The target is the PhiH1 repressor-like protein.

Target sequence: MRKPGDWMQNPTDERILEVLNTGLELGPSTIARNIDRHRTGVSRRLSVLTDYGLAKQVDDGYYAITDLGEQYLEGELDASELDESANGH

Starting nanobody, numbered sequentially along its chain: QVQLVESGGGSVQAGGSLRLSCVASGDTDDIRQVGWFRQAPGKEREGVAALIVRGGKTYYADSVKGRFTVSLDNAKNTVYLQMNSLKPEDTALYYCAAAGAVFKNPLKPSNYQYWGQGTQVTVSA

All structures and effects described here are computed, and none has been measured in an experiment.

The first mutant is K104L, in the binder's CDR3. Once it is in the sequence, predicted affinity is far lower. The original lysine hydrogen-bonds to the backbone of target S80, pairs its own backbone with that of target E81, and lies along target E81, L82 and D83. With leucine, the binder cannot be placed reliably, so there are no new contacts to inspect. A long, positive side chain plausibly suits this acidic stretch much better than a branched hydrocarbon. The starting design remains the running best.

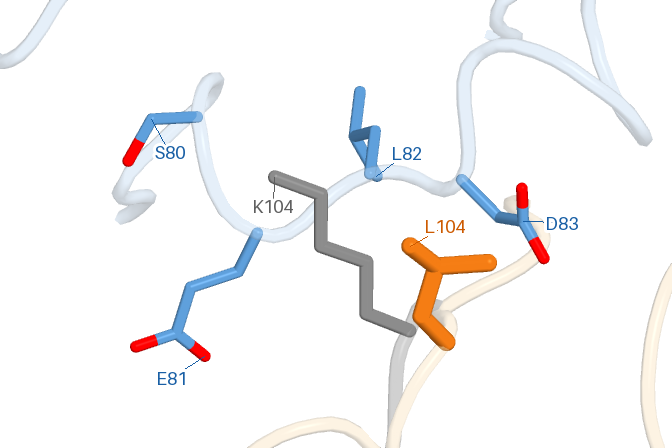
K104L, laid onto the earlier design's pose, with the old side chain gray, the new one orange, and target S80, E81, L82 and D83 blue. The close-ups each come from a single predicted structure, whose polar contacts are dashed; the description keeps to bonds found in a majority of the models.

What is modeled next is R32V, in CDR1, and it appears to impair binding. Arginine reaches the backbone of the helical target residues T50 and D51 and hydrogen-bonds to it. Valine, short and without a side-chain donor, keeps no stable contact. CDR3 also loosens: binder V102 loses its backbone hydrogen bond to target N87, and binder K104 no longer rests against target E81. The arginine may therefore help seat the whole binder, and it stays.

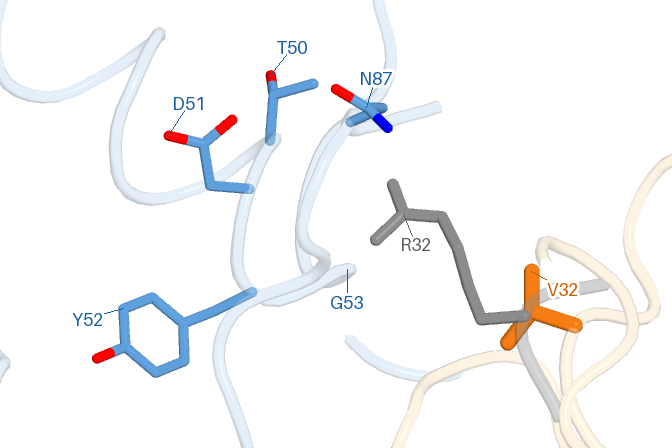
R32V with target T50, D51, Y52, G53 and N87.

The V102I+Q113D change, in CDR3, seems to hurt predicted binding badly. Isoleucine preserves the backbone pairing with target D83, but leans on target D83 and S85 instead of A86 and gives up the hydrogen bond to N87. At binder position 113, glutamine lies against target L68, whereas aspartate only grazes L68 and Q71. Either substitution could be responsible, and neither is kept.

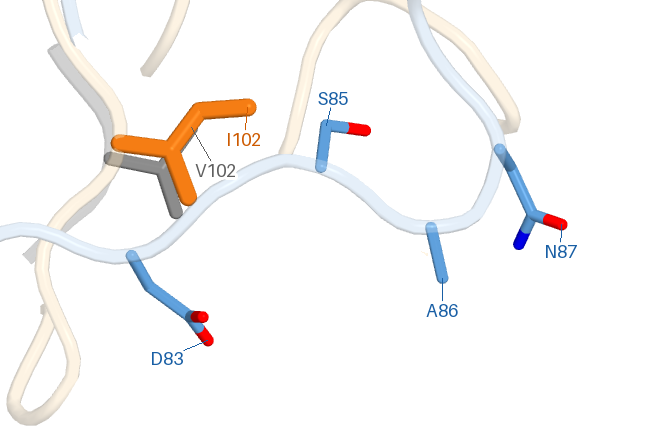
V102I with target D83, S85, A86 and N87.

Put simply, D30S in CDR1 is predicted to leave the binder sticking about as tightly as before. Binder D30 forms a salt bridge with K56, on a target strand, and serine makes no lasting contact. However, binder D27 takes over the bridge, which probably explains why the loss costs so little. The running best is unchanged.

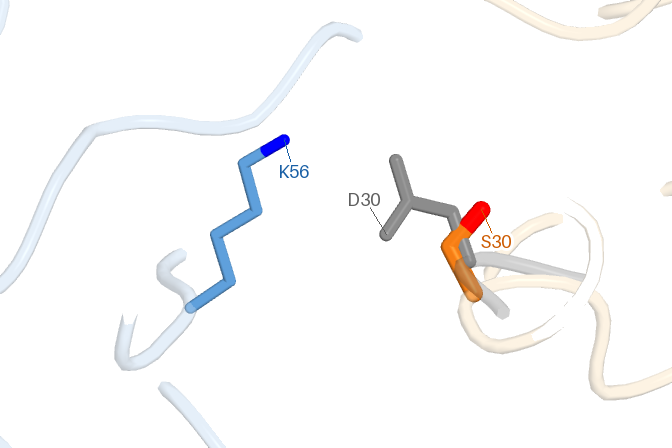
D30S with target K56.

Once D30I+S110E is in the sequence, affinity is expected to be higher. In CDR1, I30 only brushes target K56, and binder D27 again inherits the salt bridge. Position 110, in CDR3, has no persistent target contact as either serine or glutamate. Meanwhile, target E81 exchanges its salt bridge with binder K108 for a hydrogen bond with binder N105. These contacts do not clearly explain the gain, and neither substitution can be credited alone. Both are carried forward in the new running best.

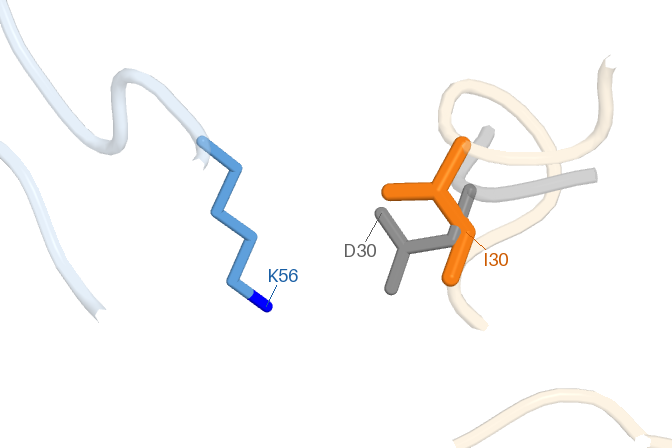
D30I with target K56.

The next mutant modeled is A101G+F103Y, in CDR3, and it appears to impair binding severely. Tyrosine sits against target L77, E81 and L82, just as phenylalanine does. Binder A101 lightly touches target Y52, L68, L82 and N87, and glycine loses the touch on N87. The hydrogen bonds from binder V102 to target N87 and from binder N105 to target E81 also disappear. Glycine may make the loop too flexible, though this mutant alone cannot separate the substitutions. The pair is dropped.

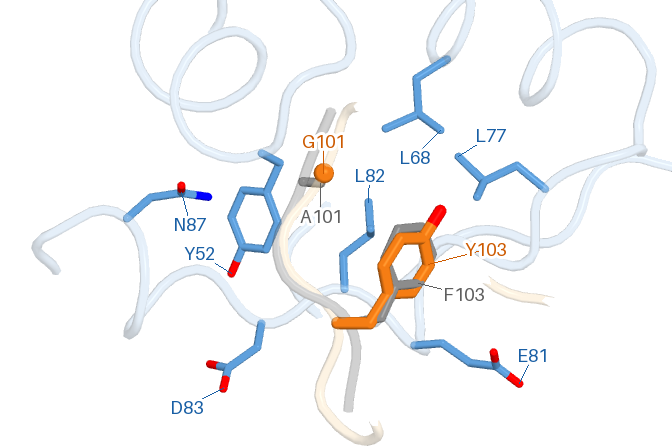
A101G+F103Y with target Y52, L68, L77, E81, L82, D83 and N87.

The A101I change seems to hurt greatly in the prediction. Alanine's methyl group sits among target Y52, L68, L82 and N87, and with isoleucine no dependable binding arrangement emerges. Light contact need not mean spare room: the space is probably too small for a bulky, branched side chain. The running best stays as it is.

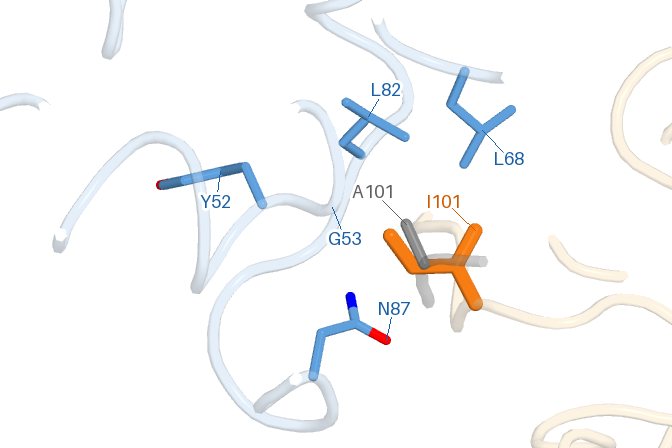
A101I with target Y52, G53, L68, L82 and N87.

In short, I52V in the binder's CDR2 leaves computed binding about where it was. Neither isoleucine nor valine engages the target consistently, so removing a methyl group here has little apparent way to affect the interface. The substitution is not adopted.

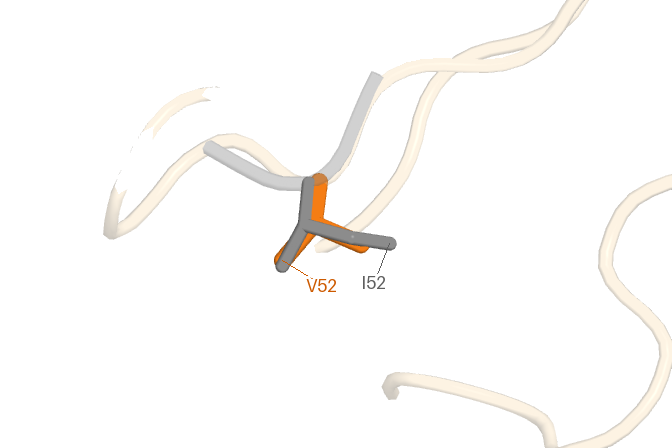
I52V, with no target residue close enough to be drawn.

With D27W in CDR1, predicted affinity is lower. In the running best, binder D27 supplies the salt bridge to target K56, and tryptophan makes no steady contact in its place. Compare D30S, where a nearby acid could step in. Binder position 30 is now isoleucine, so that backup is gone, which likely accounts for the different result. D27 is retained.

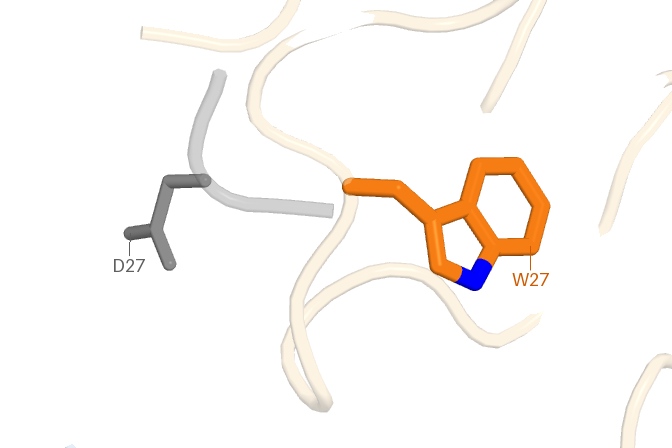
D27W, with the old binder laid onto the new pose and no target residue close enough to be drawn.

What is modeled in this case is F103V+Y114V, in CDR3, and it appears to weaken binding sharply. The mutant removes both the ring that covers target L77, E81 and L82 and the tyrosine that hydrogen-bonds to target D67. No trustworthy pose results. Valine presumably lacks the reach for these roles, but the damage cannot be apportioned between the sites. Both aromatic residues stay.

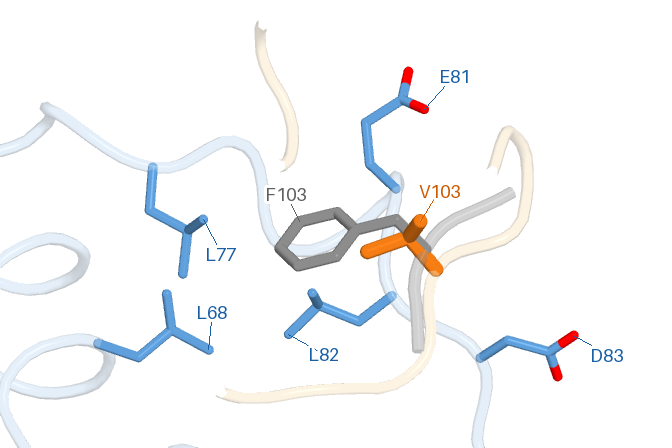
F103V with target L68, L77, E81, L82 and D83.

The G100E change, also in CDR3, seems to do great harm to modeled binding. Glycine only skims target G53 and L68. Glutamate presses against target D67 and L68 and hydrogen-bonds to their backbone, but this puts its negative charge close to that of D67. Binder N105 also loses its hydrogen bond to target E81. Repulsion probably outweighs the added contacts, and the mutant is set aside.

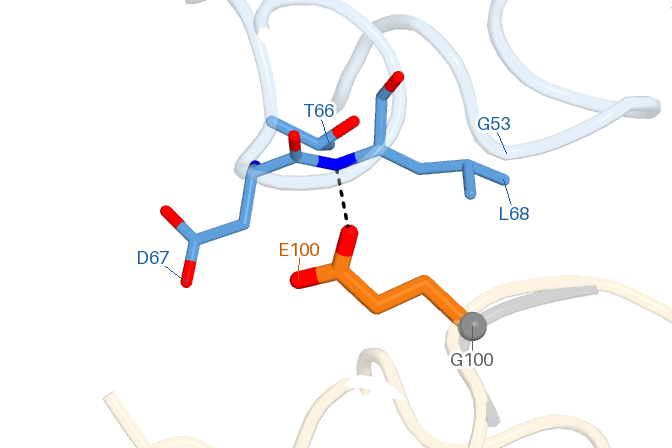
G100E with target G53, T66, D67 and L68.

Put simply, A101S is predicted to make the binder stick more tightly. Where alanine makes only glancing contacts, serine hydrogen-bonds to the backbone of target Y52 and to target N87, and fits against target L82. Set beside A101I, this suggests a confined site with polar partners available: a hydroxyl can satisfy them while adding little bulk. A101S joins D30I+S110E in the running best.

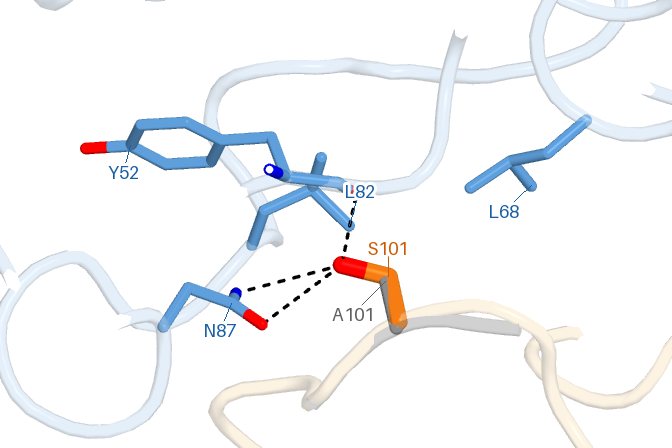
A101S with target Y52, L68, L82 and N87.

Once G100A is in the sequence, computed affinity is lower. In the running best, glycine lies at the edge of contact with target Y52, G53 and L68, while alanine packs against L68. That looks favorable, so the contacts do not explain the loss. Replacing glycine may carry a conformational cost that a methyl group cannot repay. Alanine is not kept.

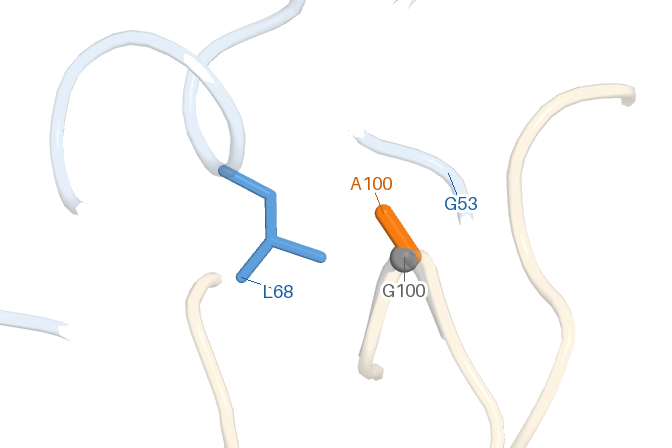
G100A with target G53 and L68.

Modeled at the same position, G100Y appears to impair binding. In place of glycine's faint contacts, the ring rests on target T66 and L68. Elsewhere, binder V102 gains packing against target D83, while binder Y114 loses its packing against target D67. The large, rigid ring may fit only by disturbing its neighbors. The running best does not change.

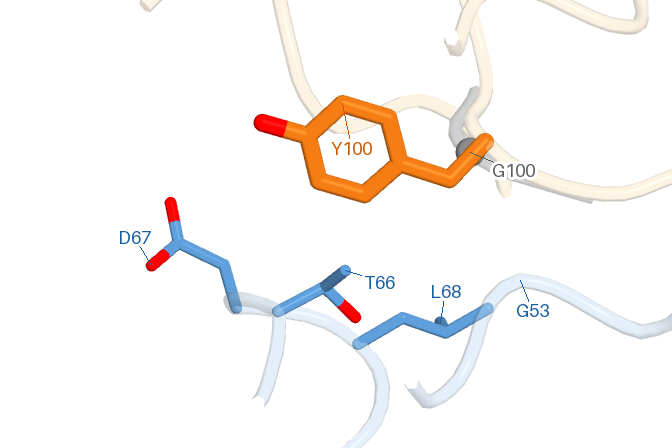
G100Y with target G53, T66, D67 and L68.

The F103Y change, now made alone, seems to do almost nothing to predicted binding. Either ring lies against target L77, E81 and L82. Binder K108 regains its salt bridge to target E81, and binder Y114 stops packing against target D67. This tolerance points toward glycine, or the combination, as the trouble in A101G+F103Y, although the background now differs by containing S101. Phenylalanine is retained.

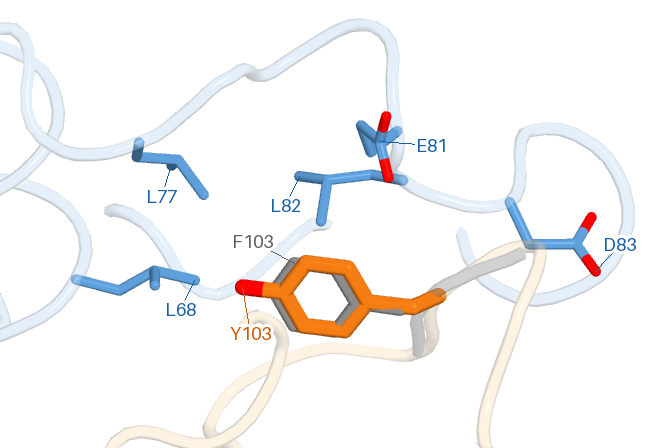
F103Y with target L68, L77, E81, L82 and D83.

In plain terms, G100L is expected to make the binder hold the target more tightly. Leucine turns glycine's slight touch on target L68 into hydrophobic packing, and binder Q113 gains a hydrogen bond to target Q71. Alanine, tyrosine and glutamate also pack against L68 and all fare worse than glycine, so that contact alone is not enough. Leucine plausibly buries more surface than alanine, adapts more easily than tyrosine and avoids glutamate's charge. G100L enters the running best.

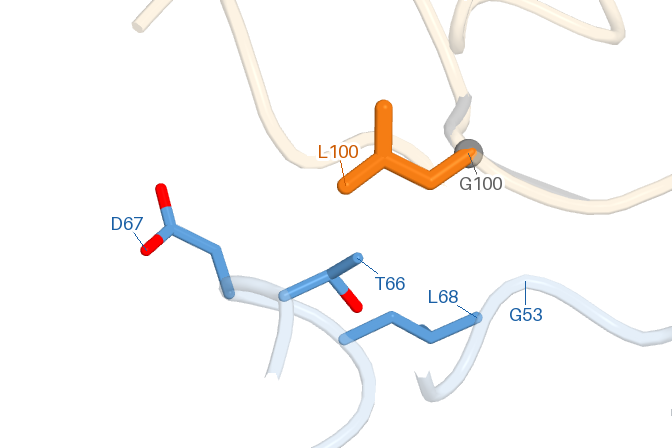
G100L with target G53, T66, D67 and L68.

With N105H in CDR3, predicted affinity is essentially unchanged. In the running best, asparagine hardly reaches target E81, whereas histidine hydrogen-bonds to it, and binder V102 adds packing against target D83. The new bond may simply replace one that water would otherwise supply. Asparagine stays.

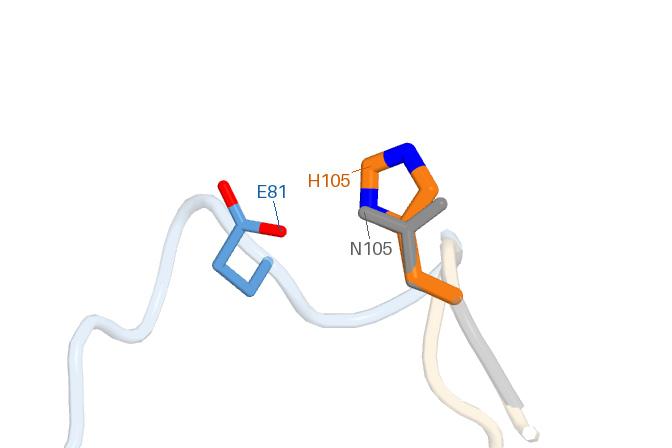
N105H with target E81.

What is modeled here is F103L+Y114E, and it appears to impair binding greatly. Leucine fails to reproduce the ring's packing against target L77, E81 and L82, and only grazes E81, L82 and D83. At binder position 114, a hydrogen bond to target D67 gives way to a negative charge beside that acid. New contacts, a hydrogen bond from binder N105 to target E81 and packing of binder N111 against target L77, do not compensate. Lost packing and repulsion are both plausible causes, and neither substitution is kept.

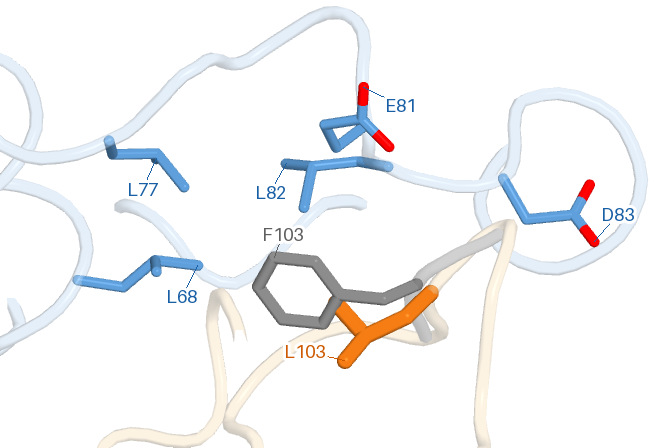
F103L with target L68, L77, E81, L82 and D83.

The best design overall is D30I+G100L+A101S+S110E. It is predicted to bind far better than the starting nanobody, and its interface is modeled with confidence.

Final sequence: QVQLVESGGGSVQAGGSLRLSCVASGDTDIIRQVGWFRQAPGKEREGVAALIVRGGKTYYADSVKGRFTVSLDNAKNTVYLQMNSLKPEDTALYYCAAALSVFKNPLKPENYQYWGQGTQVTVSA

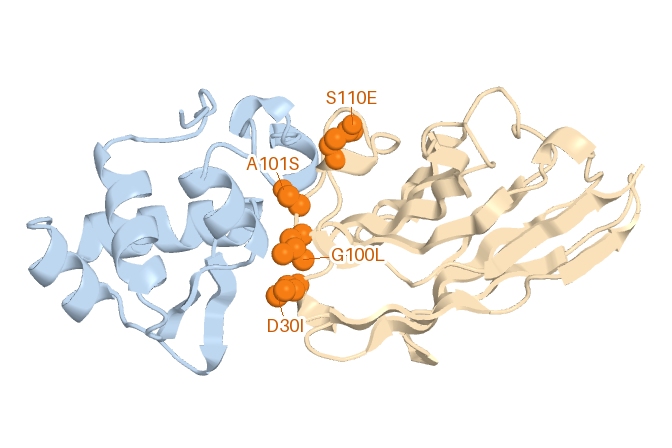
The whole final complex, with the target pale blue, the binder pale orange and the side chains that differ from the start as orange spheres.

The predictions favor a binder whose CDR3 carries most of the interface. They prefer leucine at position 100, against target L68, and a small hydrogen-bonding serine at 101, between target Y52, L82 and N87. Binder V102 and K104 pair their backbones with target D83 and E81, and the long, positive lysine appears to suit that acidic stretch. Between them, position 103 takes an aromatic ring, phenylalanine or tyrosine, over target L77, E81 and L82. Binder Q113 and Y114 offer neutral hydrogen-bonding groups to target Q71 and D67, although neither is tested alone. In CDR1, the predictions favor R32 reaching the backbone of target T50 and D51, and an acid at 27 or 30 to meet target K56.

They disfavor leaving target K56 without an acidic partner, trading binder R32 or K104 for a shorter hydrophobic residue, placing bulky isoleucine at 101, and putting alanine or tyrosine at 100. They also argue against negative charge near target D67 and L68, since every mutant with an acid at binder position 100, 113 or 114 fares far worse, though only G100E shows this in isolation.